# Side-chain swaps in a nanobody against a glycine cleavage system H protein

The starting design is a 120-residue nanobody that sits with all three CDR loops and some framework against its target, a probable glycine cleavage system H protein from Euryarchaeota. All structures and binding outcomes here are computed, not measured.

Target: MEIGTYSFRDNLLYSKSHEWVKIDGEIATIGIDDYSQREIGEIAYIELPAKGNNVKQFELLCQIESVKTVLDIFSPISGEIIETNEELENDPEVLNSKPYDSWICKMRILDSSEEINLMKINEYAKYIKDIIENP

Starting nanobody: QVQLVESGGGLVQAGGSLRLSCAASGFTDSLDIMNWFRRAPGKEREFVAAINLENDIAFYTDSVQGRFTISRDHAKNTVSLQMNSLRPEDTAVYYCAATEIGPFTVNWYWGQGTRVTVSA

A model of the two together, with the target as the first chain:
């Protein structure tokens, strides 16, 4: 789905802070979406989260640095971090070029009921249109 | 700039009930979720219940599911936690918390807590 210059995928859930999550059984895969990467600019560095840490929904997951700013990334769901994408340490710019293929971490989901606080693509499209029209 | 004040804690016997209340004041229009957390003596703070302020959908930790009910009063800007069938292990300081989710930030606001003691 495309909205203005931004692209979104229908098999993901989205947070208001522009993180995406893909749910596959008990495993969540997390990244930043096309809106986030365009708005923050060229990404130069990411401090990946630590494997084994438990993170609560909407708490700080990790930080990225762009040429414009330092951005906090918030976890879209509660869980234990079981995998991190170490490619991002050497090539963080893939977050700009392929945001939906450049996952940050995978979590074991603690509470799947928290999905109710996330948006499917149609809800997220309305949210994005409102942001674009009311900056 | 958001302030949360809890009330309604106290001493109750096992099997009893209590109703906690959380009054929110300040710049509350942008709050997304109201939460209850608790801290038992010698333990870390744990999640209890939350309500999404946009759609009034609630969710609960497993140990309180079916016993506790979170609700809100839109007119008074308050959130309540009805606690039924209380057990000694529910003894804790209960904290109200508010979550404000922005495009690139999340803010958490915390109350000072109210003590609940459940005697055997």
């Amino acid at each position: 789905m495309e909205i203005g210059t931004y692209s979104f995928r229908d098999n993901l859930l989205y947070s208001k802070s522009h993180e995406w999550v893909k749910i596959d059984g008990e495993i969540a895969t997390i990244g930043i979406d096309d809106y986030s990467q365009r708005e923050i600019g060229e990404i130069a560095y990411i401090e990946l989260p630590a494997k084994g840490n438990n993170v609560k929904q909407f708490e700080l997951l990790c930080q990225i640095e762009s040429v414009k700013t330092v951005l906090d990334i918030f976890s879209p769901i509660s869980g234990e971090i079981i995998e991190t994408n170490e490619e991002l340490e050497n090539d963080p710019e893939v977050l700009n070029s392929k945001p939906y293929d450049s996952w940050i971490c995978k979590m074991r989901i603690l509470d799947s009921s928290e999905e109710i606080n996330l948006m499917k693509i149609n809800e997220y499209a309305k949210y994005i249109k409102d942001i674009i029209e009311n900056p | 700039q958001v302030q949360l004040v809890e009330s309604g804690g106290g001493l109750v016997q096992a099997g009893g009930s209590l109703r906690l209340s959380c009054a929110a004041s300040g710049f509350t229009d942008s709050l997304d979720i109201m939460n209850w957390f608790r801290r038992a003596p010698g333990k870390e703070r744990e999640f209890v219940a939350a309500i999404n302020l946009e759609n009034d959908i609630a969710f609960y930790t497993d140990s309180v599911q079916g016993r506790f009910t979170i609700s809100r009063d839109h007119a008074k800007n308050t959130v309540s936690l009805q606690m039924n069938s209380l057990r000694p292990e529910d003894t804790a300081v209960y904290y109200c918390a508010a979550t404000e989710i922005g495009p690139f930030t999340v803010n958490w606001y915390w109350g000072q807590g109210t003590r609940v003691t459940v005697s055997a």

Numbering runs sequentially along each chain, without an antibody scheme. Binder Ile33, Thr99, Ile101 and Val106 gather around target Phe58, while binder Phe104 lies in a patch that includes target His18 and Tyr35. CDR2 meets the target helix bearing Ile116 and Asn117, and binder Asp32 pairs with target Lys16.

Each candidate carries swaps in the nanobody and is compared with its parent, the best design so far.

## Ile101 to Thr and Val106 to Leu

Q: How does a candidate with Ile101 to Thr and Val106 to Leu fare against the parent?

A: It is predicted to fare far worse. In the parent's CDR3, Ile101 touches target Lys16 and Phe58, and Val106 touches target Phe58 and Phe74. The candidate cannot be placed reliably. Lost nonpolar surface at 101 or crowding at 106 could be responsible.

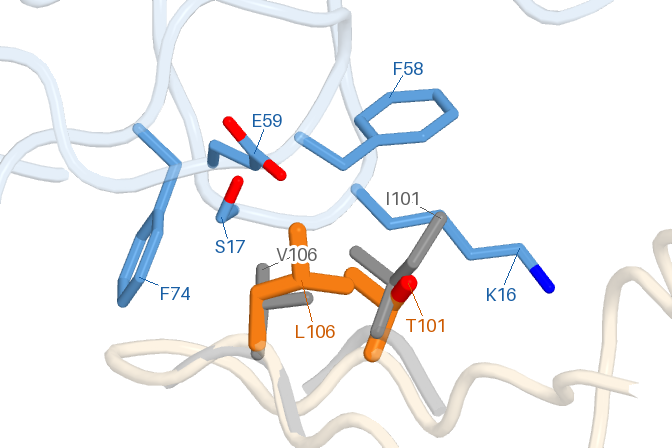
Ile101 to Thr and Val106 to Leu are overlaid on the parent's pose, with old side chains gray, new ones orange and target residues, including Lys16, Phe58 and Phe74, blue. Throughout, dashed lines are the polar contacts of just the one model drawn; the text counts only contacts that most of the models share.

## Ile101 to Lys and Trp108 to Pro

Q: Does swapping Ile101 to Lys and Trp108 to Pro weaken or strengthen binding?

A: It greatly weakens predicted binding. Trp108 in CDR3 hydrogen-bonds to the backbone of target Phe58 and leans on target Glu59. Proline cannot donate that bond, and Lys101 would bring positive charge near target Lys16. Either might explain why no dependable pose emerges.

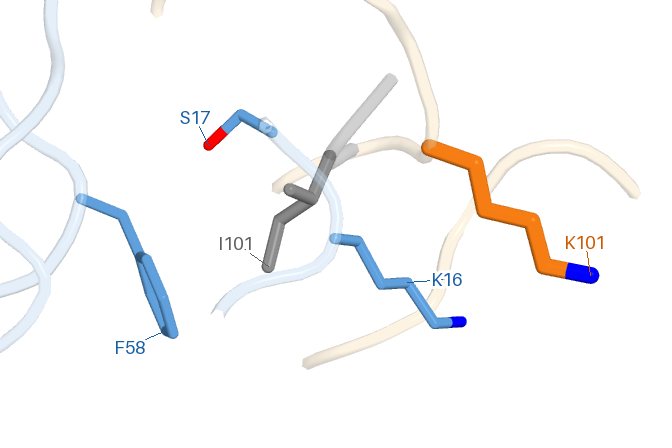
Ile101 to Lys is overlaid on the parent's pose beside target Lys16, Ser17 and Phe58.

## Thr99 to Leu

Q: Is Thr99 to Leu an improvement?

A: No, it is a predicted regression. Thr99 in CDR3 rests against target Phe58, whereas the candidate's placement is uncertain. Leucine may reach too far for this space.

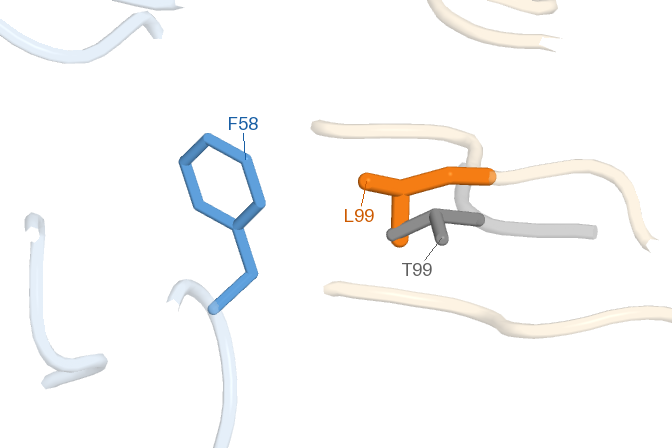
Thr99 to Leu is shown with target Phe58.

## Ile33 to Val

Q: Would you keep Ile33 to Val or drop it?

A: Drop it; modelled binding suffers. Ile33 in CDR1 spans target Phe58 and Asn117, and valine leaves the pose in doubt. One carbon shorter, it may fill that gap less well.

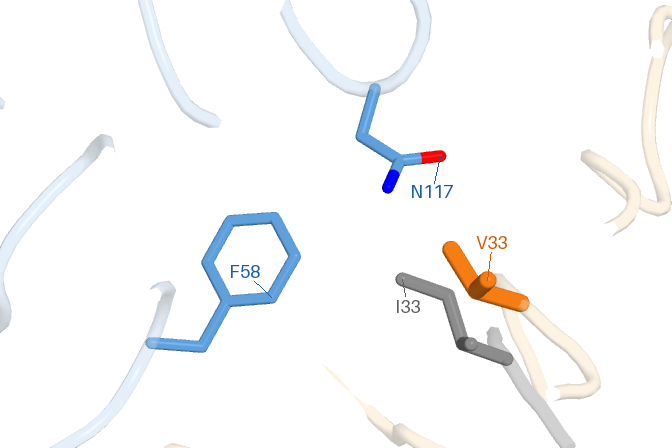
Ile33 to Val is shown with target Phe58 and Asn117.

## Thr99 to Val

Q: Is Thr99 to Val a help, a hindrance or neither?

A: Neither, really, in the prediction, so the parent stays. Valine has nearly threonine's shape and keeps the contact with target Phe58, which suggests the hydroxyl adds little.

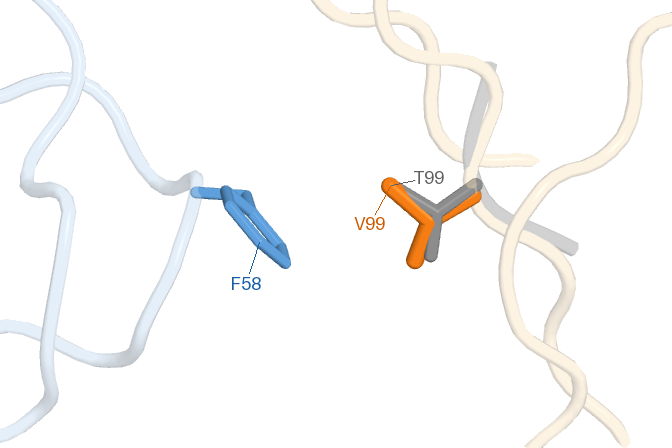
Thr99 to Val is shown with target Phe58.

## Glu54 to Phe and Thr99 to Met

Q: Does a candidate with Glu54 to Phe and Thr99 to Met outperform the parent?

A: No, it is computed to underperform badly, and no trustworthy pose is found. Glu54 in CDR2 only grazes target Lys16, though its charge may be useful there. Methionine, like leucine, may crowd target Phe58. The two effects cannot be separated.

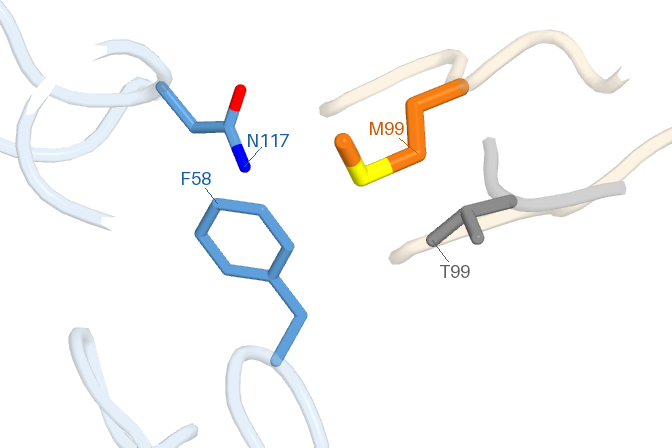
Thr99 to Met is shown with target Phe58 and Asn117.

## Ile57 to Phe

Q: How does Ile57 to Phe compare with the parent?

A: It is predicted to fare better and becomes the new parent. Both side chains at this CDR2 position lie against target Ile116. The broader ring plausibly covers more of that nonpolar surface.

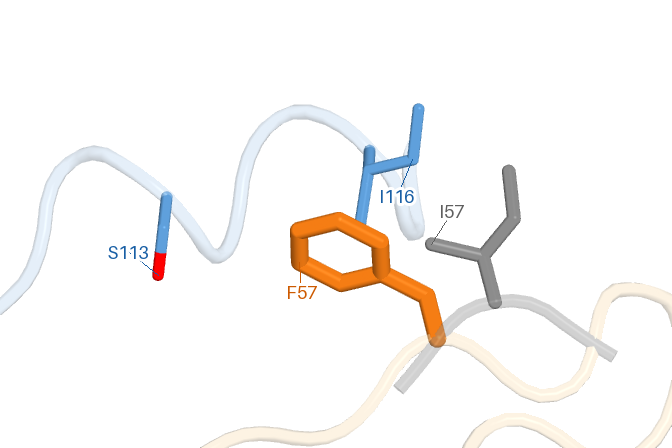
Ile57 to Phe is shown with target Ser113 and Ile116.

## Ile101 to Leu and Val106 to Ala

Q: Does swapping Ile101 to Leu and Val106 to Ala weaken or strengthen binding?

A: It strengthens predicted binding, and both swaps carry forward. Leu101 still meets target Lys16 and Phe58, and Ala106 still meets target Phe58 and Phe74. Binder Pro103 gains contact with target Ile131, hinting that CDR3 settles differently. This candidate alone cannot show which swap matters.

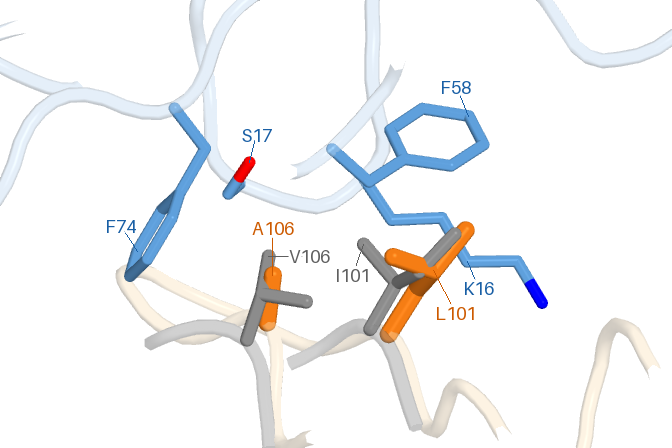
Ile101 to Leu and Val106 to Ala are shown with target Lys16, Phe58 and Phe74.

## Thr99 to Val alongside Leu101 and Ala106

Q: Does Thr99 to Val improve on this parent?

A: No; computed binding is about the same, and Thr99 stays. Valine again touches target Phe58, supporting the idea that shape matters more than polarity here.

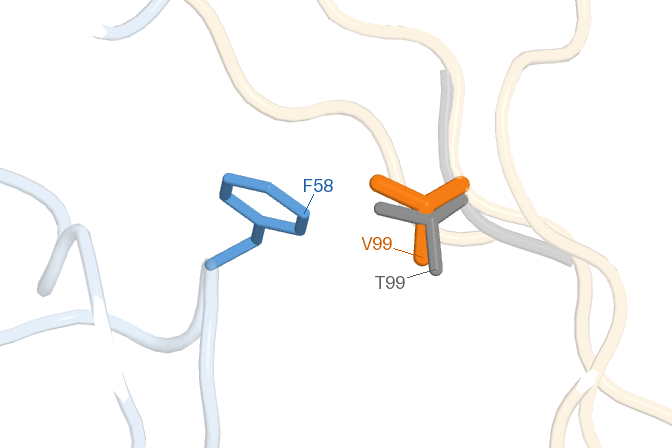
Thr99 to Val is shown beside target Phe58.

## Phe57 to Gln and Gly102 to His

Q: Would you keep or drop a candidate with Phe57 to Gln and Gly102 to His?

A: Drop it; predicted binding suffers heavily, and its position on the target becomes unclear. Glutamine puts a polar group where the ring meets target Ile116. Gly102 in CDR3 just brushes target Lys16, Ser17 and Tyr127, where histidine may not fit. Either swap could be at fault.

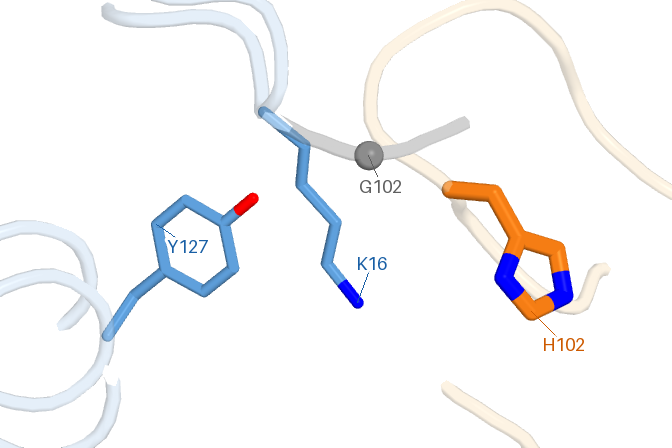
Gly102 to His is shown with target Lys16 and Tyr127.

## Pro103 to Ser

Q: What is your verdict on Pro103 to Ser: help, hindrance or neither?

A: A predicted help, and this candidate becomes the parent. Position 103 in CDR3 trades its contact with target Ile131 for a hydrogen bond to target His18 and another, through its own backbone, to target Tyr127. Serine's hydroxyl and freer backbone probably suit these polar partners.

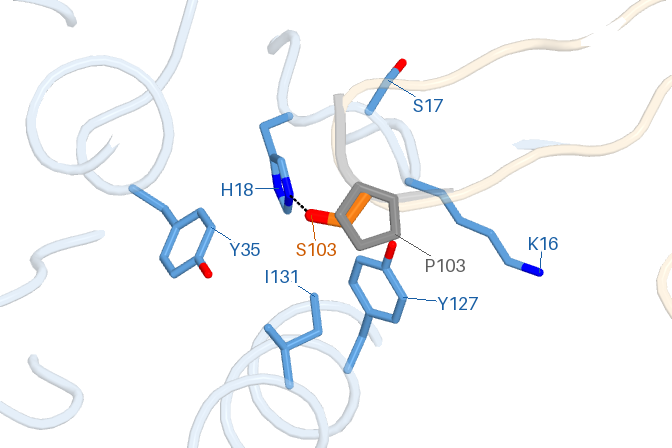
Pro103 to Ser is shown with target residues including His18, Tyr127 and Ile131.

## Ala106 to Tyr

Q: Does Ala106 to Tyr outperform the parent?

A: No, it is expected to bind far less well. Alanine tucks against target Phe58 and Phe74, while tyrosine yields no credible pose. Its ring is probably too large, even with aromatic neighbours.

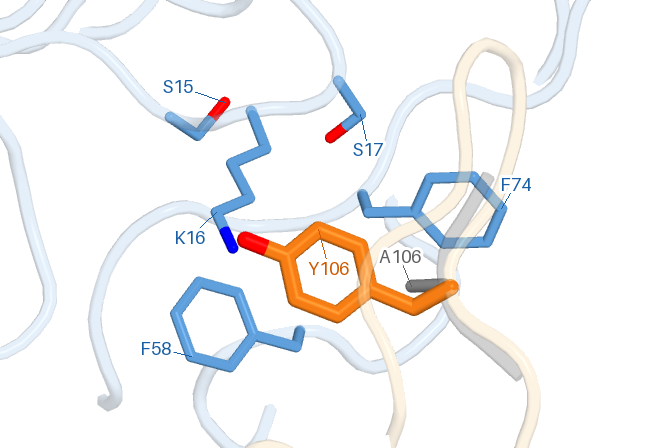
Ala106 to Tyr is overlaid on the parent's pose near target Lys16, Phe58 and Phe74.

## Phe57 to Ile and Ala106 to Val

Q: How does a candidate with Phe57 to Ile and Ala106 to Val fare?

A: It fares worse in the prediction, so the parent stays. In this parent Phe57 reaches target Ser113 and Ile116, but isoleucine reaches only the latter. Val106 retains alanine's partners, target Phe58 and Phe74. The contacts point toward position 57 without proving it.

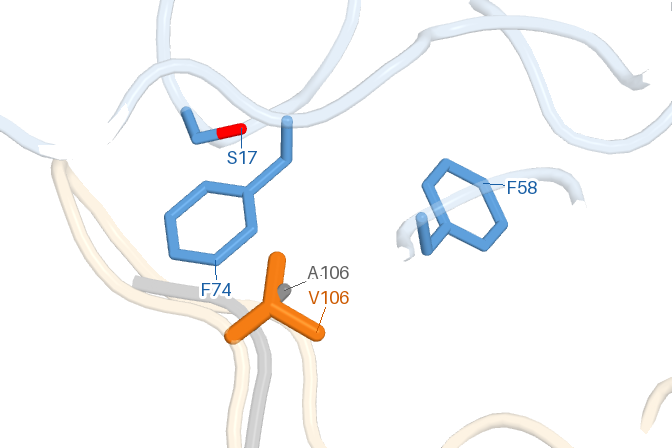
Ala106 to Val is shown with target Ser17, Phe58 and Phe74.

## Ala106 to Val

Q: Does Ala106 to Val alone weaken or strengthen binding?

A: Neither; modelled binding is steady, and Ala106 stays. Both residues touch target Phe58 and Phe74. This implicates Phe57 to Ile in the preceding loss. It also suggests that Leu101 drives the earlier paired gain, although the parent has since changed.

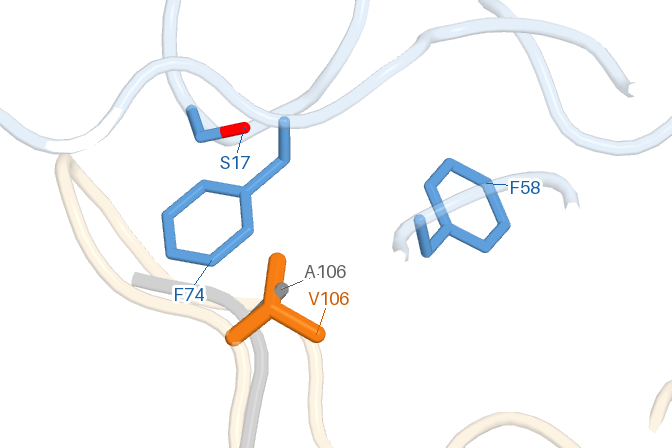
Ala106 to Val is shown beside target Ser17, Phe58 and Phe74.

## Asp32 to Trp

Q: Does Asp32 to Trp represent an improvement?

A: No, it is a large predicted regression. The swap removes CDR1's salt bridge to target Lys16, and the candidate has no reliable placement. Lost charge, added bulk or both could explain this.

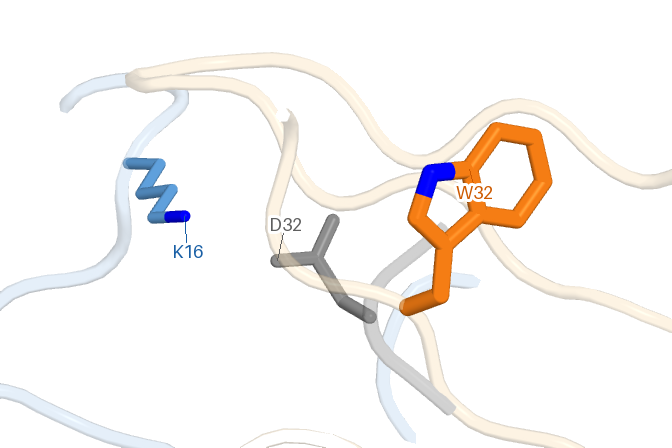
Asp32 to Trp is overlaid on the parent's pose beside target Lys16.

## The resulting design

The best design combines Ile57 to Phe, Ile101 to Leu, Pro103 to Ser and Val106 to Ala. It is predicted to bind far better than the start, with a confidently modelled interface.

Final nanobody: QVQLVESGGGLVQAGGSLRLSCAASGFTDSLDIMNWFRRAPGKEREFVAAINLENDFAFYTDSVQGRFTISRDHAKNTVSLQMNSLRPEDTAVYYCAATELGSFTANWYWGQGTRVTVSA

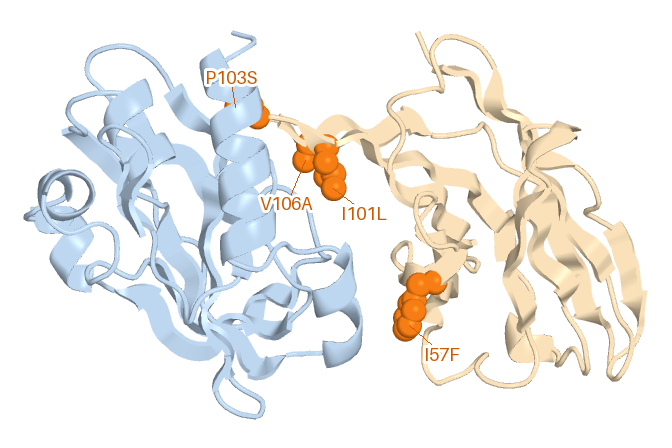
The whole final complex shows the target in pale blue, the binder in pale orange and side chains that differ from the start as orange spheres.

## What this target wants

Around target Phe58, the predictions favor closely fitted, mostly nonpolar binder residues: isoleucine at 33, threonine or valine at 99, probably leucine at 101, and alanine or valine at 106. Against target Ile116, they prefer phenylalanine at binder position 57.

They also favor polar partners for target Lys16, Ser17 and His18. Binder Asp32 supplies the salt bridge, Gly102 a backbone-to-backbone hydrogen bond, and Ser103 a hydrogen bond, respectively.

Binder Phe104 and Trp108 in CDR3, Asn52 and Phe59 in CDR2, and framework Phe37 and Phe47 against target Lys56 complete the modelled interface, though none is tested alone.

The predictions argue against longer side chains at binder position 99, shortening 33, or placing a large ring at 32 or 106. Polar residues at 57 or 101, bulk at 102 and proline at 108 also look unfavorable, but that evidence comes only from paired swaps.